The target is a nucleoside triphosphate hydrolase domain from Enterobacteriaceae. Its site is a largely nonpolar helix face bordered by basic side chains, with strand residues and a polar loop alongside.

Target sequence: MPAVGCWWEGETETWVINELARQCGHHFDAEGIKVIEFAQSGLKPLVKFARRMGIEWHVLVDGDEAGKKYAATVRSLLNNDREAEREHLTALPALDMEHFMYRQGFSDVFHRVAQIPENIPMNLRKVISKAIHRSSKPDLAIEVAMEAGRRGVDSVPTLLKKMFSRVLWLARGRAD

Starting sequence of the 80-residue minibinder: MDPDVQEFLEFIGRDKRRASNSPRVVRKMDEFAAQARALQAIPSPAARFDAVMAVFLESAHYYAAAKRENGIGDDDLDDD

Backbone model:
Amino acid sequence: MPAVGCWWEGETETWVINELARQCGHHFDAEGIKVIEFAQSGLKPLVKFARRMGIEWHVLVDGDEAGKKYAATVRSLLNNDREAEREHLTALPALDMEHFMYRQGFSDVFHRVAQIPENIPMNLRKVISKAIHRSSKPDLAIEVAMEAGRRGVDSVPTLLKKMFSRVLWLARGRAD
Amino acid sequence: MDPDVQEFLEFIGRDKRRASNSPRVVRKMDEFAAQARALQAIPSPAARFDAVMAVFLESAHYYAAAKRENGIGDDDLDDD
Repeated sequence: MPAVGCWWEGETETWVINELARQCGHHFDAEGIKVIEFAQSGLKPLVKFARRMGIEWHVLVDGDEAGKKYAATVRSLLNNDREAEREHLTALPALDMEHFMYRQGFSDVFHRVAQIPENIPMNLRKVISKAIHRSSKPDLAIEVAMEAGRRGVDSVPTLLKKMFSRVLWLARGRAD
Repeated sequence: MDPDVQEFLEFIGRDKRRASNSPRVVRKMDEFAAQARALQAIPSPAARFDAVMAVFLESAHYYAAAKRENGIGDDDLDDD
């Protein structure tokens, strides 16, 4: 069975991806799936090596300018094949995971950690920034993942569930 | 030679040639190569594959930093 890399640009969120997948009933380590950050190691060499080793892969990128560059790198490595792109790339429709989760129904967690009542008008970027400042990015990510666990699988964003299904499909040899 | 170790050694050899003017980087690449060769002693093919992948990730992390510190370009990286 080929190993599968699920790669994304930040180290802190590796645990969060694994935890949300586990909450969806997917045990990535048991399926031979490794969640690896790529920003320090380099995305291009990682994909090239995976190809040489026969490793399946999928890349998750943020929707900021750096994420757009990573997405362009993936598309270039795939020779702009749109079918391959659907198999190998997920791009967040938000600046980063924090902004994405805030918009996907977890705003109350951010407001609680930031100590800002939801009934006070405030820019979501400021709320997220205060939540990070009053805790930390890792601790905030844990709080969001724990809340998703309390709410159940339906609370996990559809984009991530689709990505998990794609990654599992790759791990199982592209079989239904 | 184990095919997974062989693939890694070929991959690292290209990085080493690109870094030929940086003796410290070349020595480090040789250390990674030696680590990978030692992995052939691992009897389980699955465990050996995981170990090769771990050495690759460490080498890629080192080399990304080394390229920045030593002015090694990668715009002409060959796609094998």

The target helix presents P45, L46, K48, F49, R52 and M53, and the loop presents Q40 and S41. The binder meets them with helices 1 and 3, and has an F49 and an M53 of its own. All structures and binding effects here are computed, not measured. Each round mutates the parent sequence, the best design so far.

## Round 1: F56->L/L77->Y

F56->L/L77->Y yields a much looser predicted binder. Binder F56, in helix 3, rests against target L46 and F49, while binder loop residue L77 has no stable contact. The variant cannot be placed reliably on the target. Loss of the ring is the likelier cause, though the mutations are not separated.

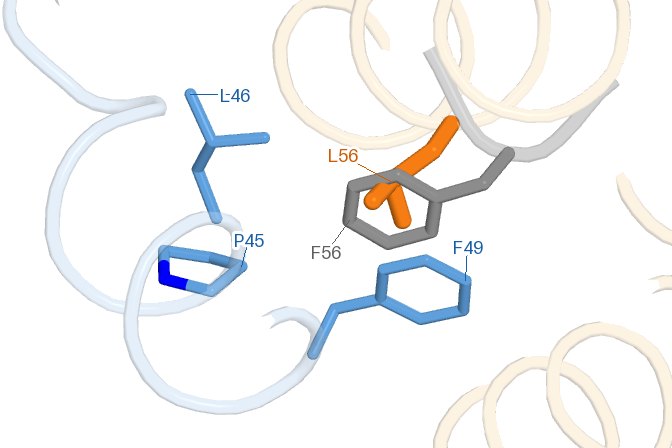
F56->L beside target P45, L46 and F49, with the old side chain gray, the new one orange and target residues blue. These views use one predicted model apiece and draw its polar contacts as dashes; the text goes by what most predictions agree on, which may be fewer bonds.

## Round 2: V52->I/M53->Y

V52->I/M53->Y is computed to be strongly unfavorable. In helix 3, binder V52 grazes target F49 and M53, and binder M53 lies against target F49. Both replacements add bulk, so crowding is plausible, but no dependable complex is available to show it.

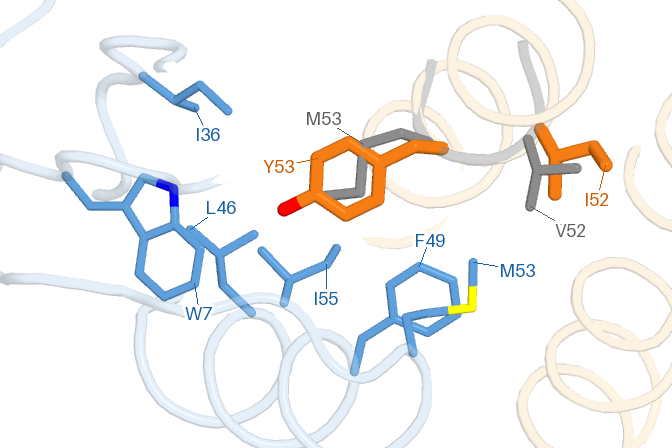
V52->I/M53->Y superimposed on the parent's bound position, with target W7, I36, L46, F49, M53 and I55.

## Round 3: F56->M/D80->E

Following F56->M/D80->E, the target is expected to be bound far worse than by the parent sequence. The variant's placement is uncertain. Binder D80 only brushes target R52 and its replacement keeps the charge, which suggests that flexible methionine substitutes poorly for the ring against target L46 and F49.

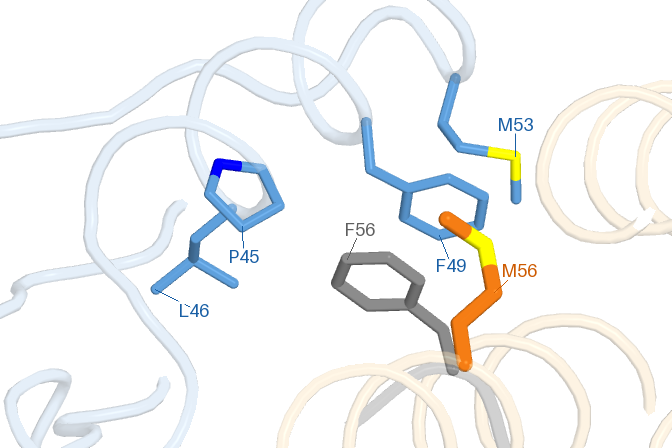
F56->M overlaid on the parent's bound position, with target P45, L46, F49 and M53.

## Round 4: E7->I

E7->I yields a much tighter predicted binder. In helix 1, binder E7 contacts target M53 and forms a salt bridge with target R52. Isoleucine gives up the bridge, still touches both residues and adds target F49, while binder F11 loses target P45. Covering this nonpolar patch appears to be worth more than the charge pair. The mutation is carried forward.

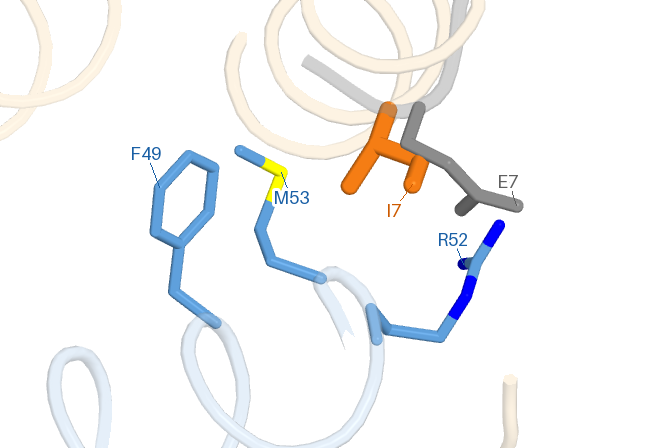
E7->I with target F49, R52 and M53.

## Round 5: I7->P/H61->R

I7->P/H61->R is modelled as strongly unfavorable. Binder P7 no longer reaches target F49, and binder D4 and F49 lose target M53. In helix 3, R61 trades a hydrogen bond to target Q40 for a salt bridge with target E37, and binder D50 pairs with target K34. Proline lacks a backbone amide hydrogen and may distort helix 1, but its effect is not isolated.

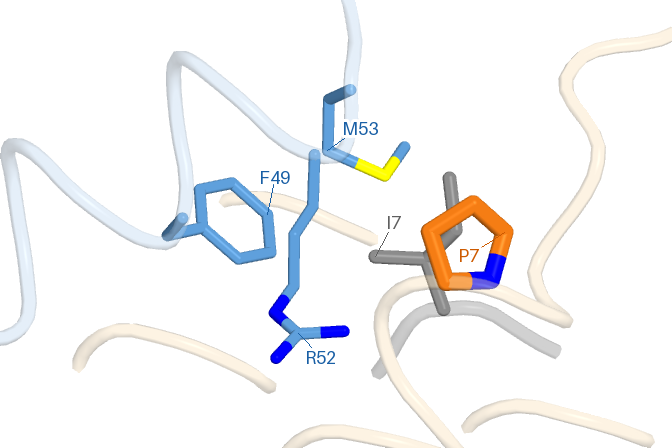
I7->P with target F49, R52 and M53.

## Round 6: D4->L/F49->L

After D4->L/F49->L, predicted binding is worse than for the parent sequence. Binder position 4, in helix 1, keeps its contact with target M53. In helix 3, binder F49 sits against target A3, M53 and I55, which leucine only skims. The decline comes despite a new salt bridge from binder D50 to target K34, and either mutation could be responsible.

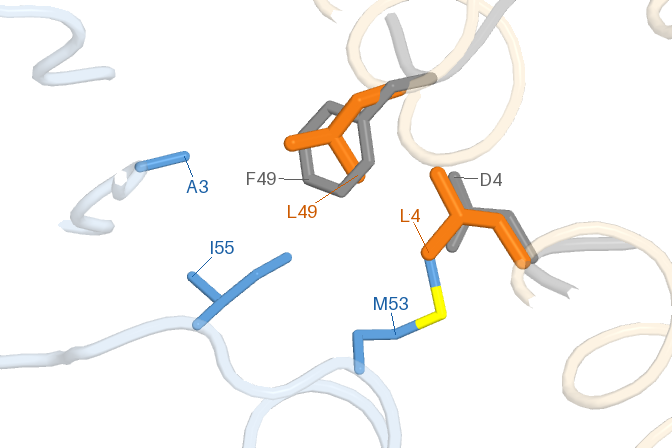
D4->L/F49->L with target A3, M53 and I55.

## Round 7: M53->F/A60->Q

M53->F/A60->Q yields a binder predicted to be about equivalent to the parent sequence. Binder F53 keeps target F49 and adds target I36 and I55, while Q60 touches target S41 as alanine does. Binder F49 loses target A3, which may offset the wider coverage. Neither mutation is kept.

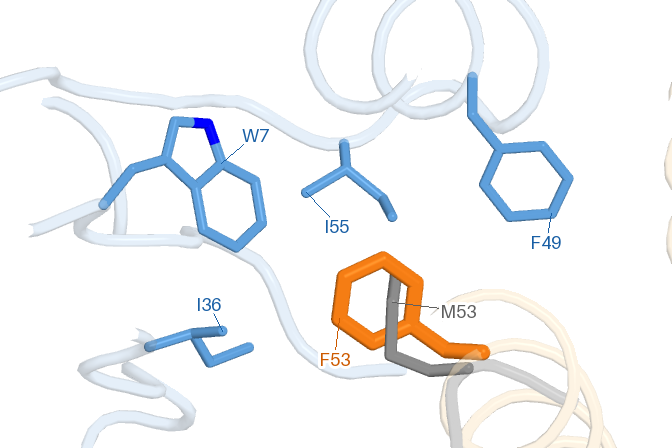
M53->F with target W7, I36, F49 and I55.

## Round 8: D4->H/A64->N

D4->H/A64->N is computed to be favorable. Binder A64, in helix 3, scarcely reaches the target loop, whereas asparagine hydrogen-bonds to the backbone of target Q40 and lies against S41. Binder H4 keeps target M53, and binder F49 loses target A3. The new hydrogen bond is a plausible cause, though removing the charge at position 4 may also help. Both mutations are carried forward.

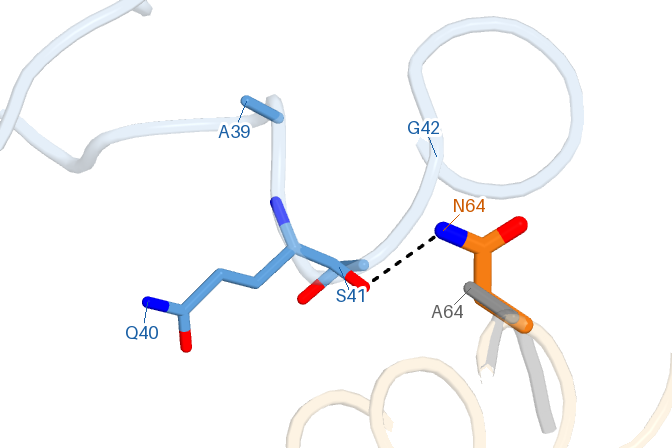
A64->N with target A39, Q40, S41 and G42.

## Round 9: I7->K/F56->W

Following I7->K/F56->W, the target is expected to be bound far more weakly. In the parent sequence, binder I7 covers target F49, R52 and M53, and binder F56 covers target P45, L46 and F49. No reliable arrangement emerges for the variant. Lysine would bring positive charge near target R52, and tryptophan may be too large.

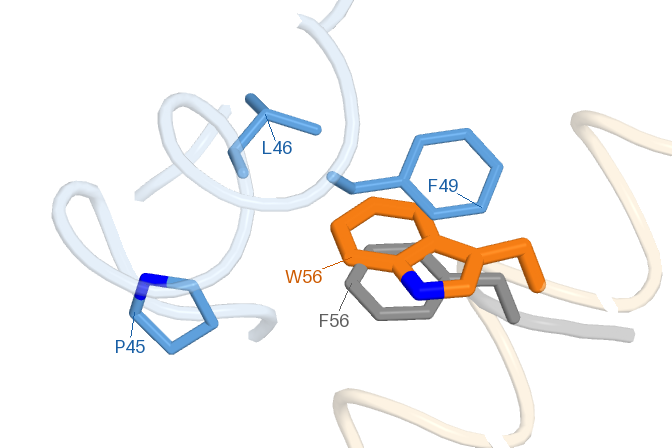
F56->W with target P45, L46 and F49.

## Round 10: F56->L

F56->L alone yields a much looser predicted binder. Leucine retains target F49 but loses target P45 and L46, and binder F8 also leaves target F49. New contacts from binder D76 and D79 to target K44 do not compensate. The flat ring apparently spans this helix face in a way leucine cannot.

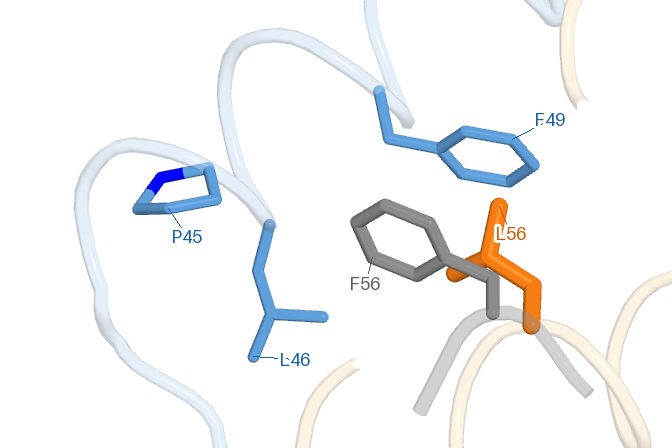
F56->L with target P45, L46 and F49.

## Round 11: F49->Q/M53->E

F49->Q/M53->E has essentially no computed effect. Binder F49 contacts target M1, P2, M53 and I55, while glutamine only grazes the last two. Binder E53 leaves target F49 for target I55 and a salt bridge with target K34, and binder F8 loses target F49. The bridge may balance the lost packing, or that packing may matter little. The parent sequence stays.

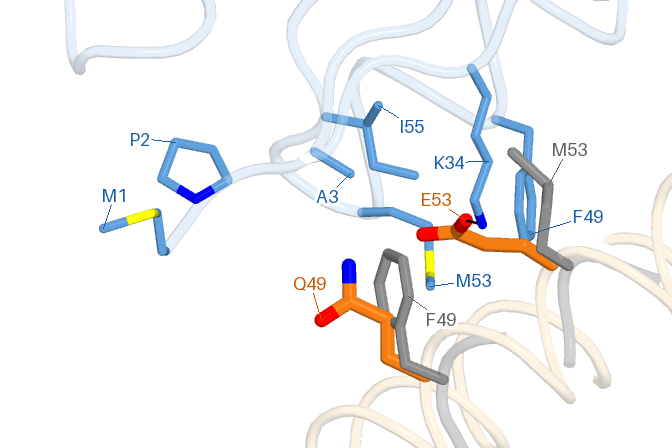
F49->Q/M53->E with target M1, P2, A3, K34, F49, M53 and I55.

## Round 12: F8->L/H61->R

After F8->L/H61->R, the target is predicted to be bound better than by the parent sequence. Binder L8 keeps helix 1 against target F49. Binder R61 gives up histidine's hydrogen bond, but lies along target Q40 and S41 and forms a salt bridge with target E37. Binder F49 also gains target A3, and binder V52 settles against target M53.

Neither mutation is isolated, although arginine's presence here points to proline as the liability in round 5. Both are carried forward.

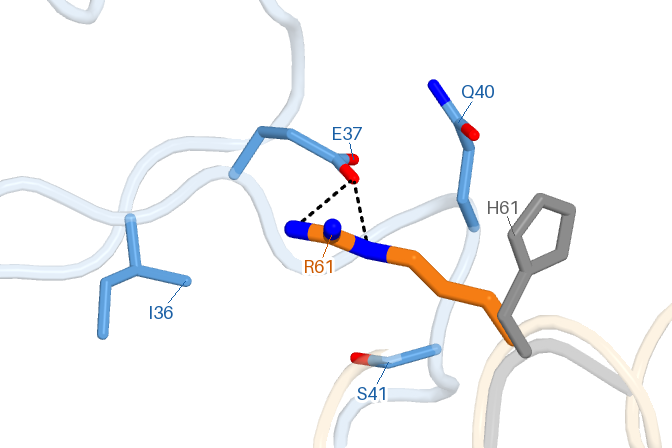
H61->R with target I36, E37, Q40 and S41.

## Round 13: L8->R/F56->Y

L8->R/F56->Y yields a much looser modelled binder. Binder R8 still touches target F49. Binder Y56 keeps target L46 and F49, no longer packs against P45, and hydrogen-bonds to the backbone of P45 and L46. These contacts do not explain so large a drop. Burying a charge or a hydroxyl on this nonpolar surface may be costly.

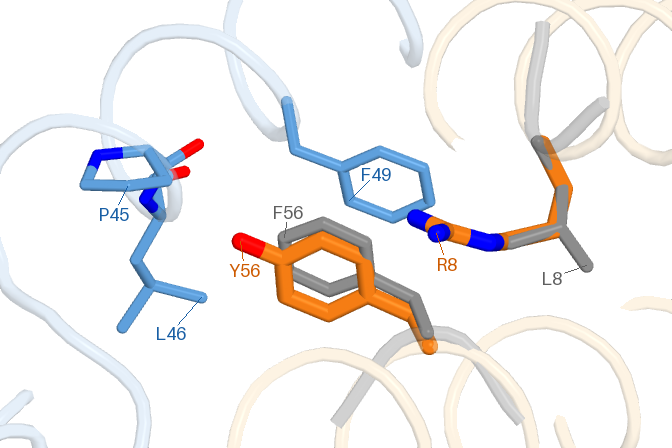
L8->R/F56->Y with target P45, L46 and F49.

## Round 14: F56->V/L77->P

F56->V/L77->P is predicted to be unfavorable. Valine keeps only target F49, and proline loses the light contact of binder L77 with target K44 and K48. Binder L8 and V52 lose their packing, while binder L57 gains target L46 and binder D79 pairs with target K48. The missing ring probably contributes, perhaps cushioned by these new contacts.

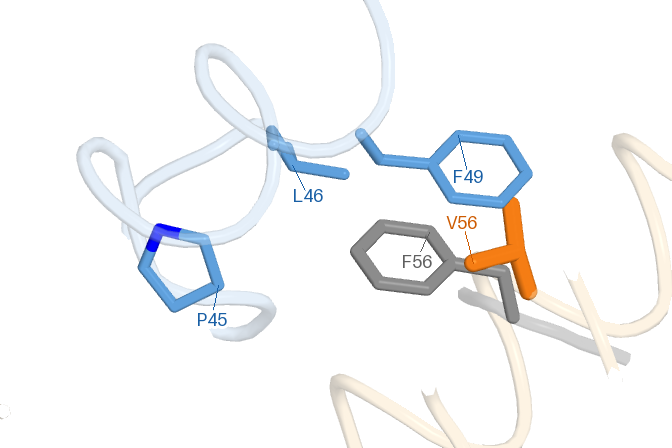
F56->V with target P45, L46 and F49.

## Round 15: F49->L

Following F49->L, the target is expected to be bound about as well as by the parent sequence. Binder L49 loses target A3 and only brushes target M53 and I55, so this ring seems dispensable. That implicates D4->L in round 6, although the parent differs. The mutation is not kept.

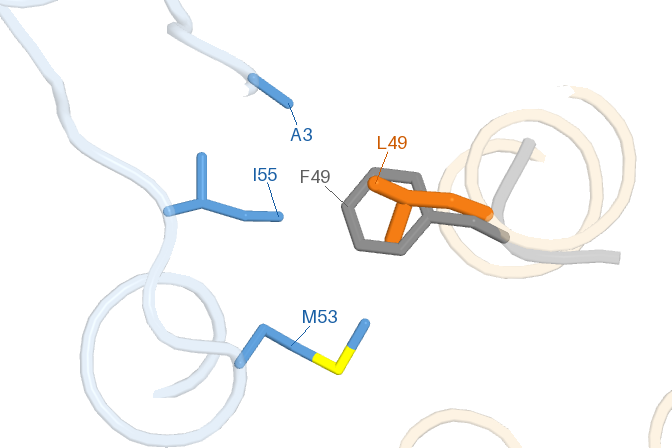
F49->L with target A3, M53 and I55.

## Round 16: D75->W/D80->Q

D75->W/D80->Q yields a binder computed to be on a par with the parent sequence. In the binder's tail, D75 and D80 lightly touch target K44 and K48, respectively. Tryptophan rests on target P45 and glutamine has no lasting contact. A probably mobile tail may gain little from such packing, and the parent stays.

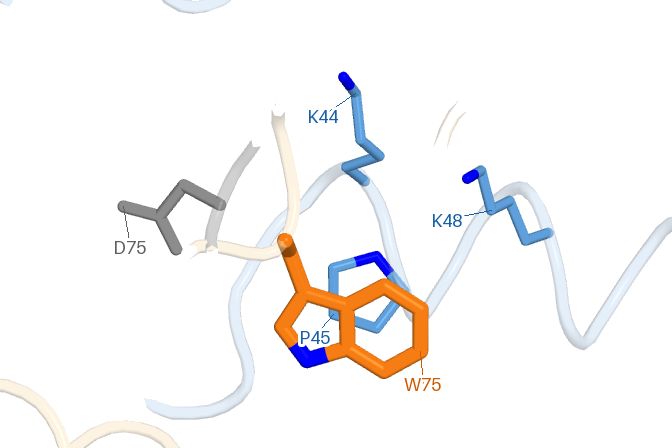
D75->W with target K44, P45 and K48.

## Round 17: D50->N/D75->E

D50->N/D75->E has no appreciable predicted effect. Binder D50 and D75 sit at the edge of contact with target K34 and K44, respectively, and neither replacement engages the target consistently. Both positions appear peripheral, and neither mutation is kept.

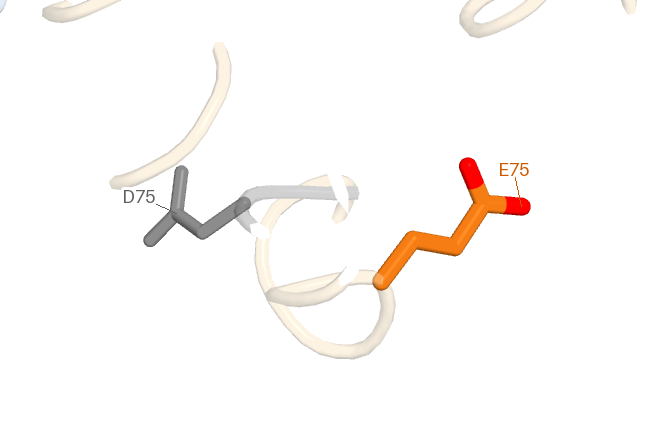
D75->E, with the parent binder overlaid on the variant's position and no target residue near enough to draw.

## What the predictions favor

The best design comes from round 12 and carries D4->H/E7->I/F8->L/H61->R/A64->N. It is predicted to bind far better than the starting sequence, with a confidently modelled interface.

Final sequence: MDPHVQILLEFIGRDKRRASNSPRVVRKMDEFAAQARALQAIPSPAARFDAVMAVFLESARYYNAAKRENGIGDDDLDDD

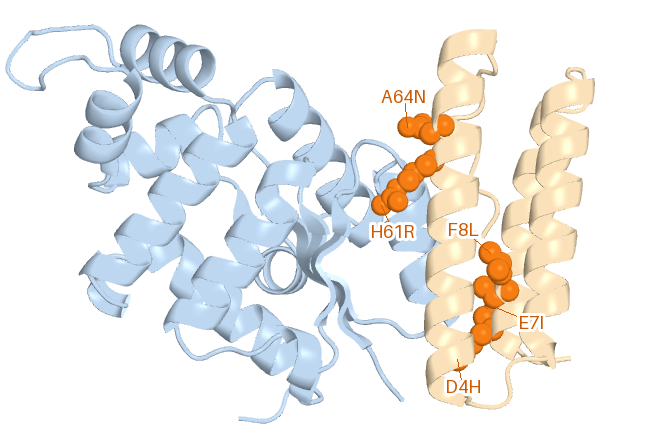
The final complex, with the target pale blue, the binder pale orange and side chains that differ from the start as orange spheres.

The predictions favor nonpolar coverage of the target helix around F49. Binder position 56 calls for phenylalanine, spanning target P45, L46 and F49, and position 7 for isoleucine, against target F49, R52 and M53. Single mutations support both. Binder L8, F11, V52 and L57 extend this nonpolar face.

At the rim, the favored design has binder R61 paired with target E37, binder N64 bonded to the backbone of target Q40, and binder H4 against target M53, though each is tested only alongside another mutation. Binder E10 keeps a salt bridge with target R52. Binder positions 49, 50, 60, 75 and 80 tolerate some change, and position 53 accepts phenylalanine or glutamate in the pairs tried.

The predictions argue against replacing binder F56, since every variant that does so fares worse, whether the substitute is aliphatic or a larger aromatic. On evidence from paired mutations, they also disfavor proline at binder position 7, positive charge at 7 or 8, and the combination V52->I/M53->Y.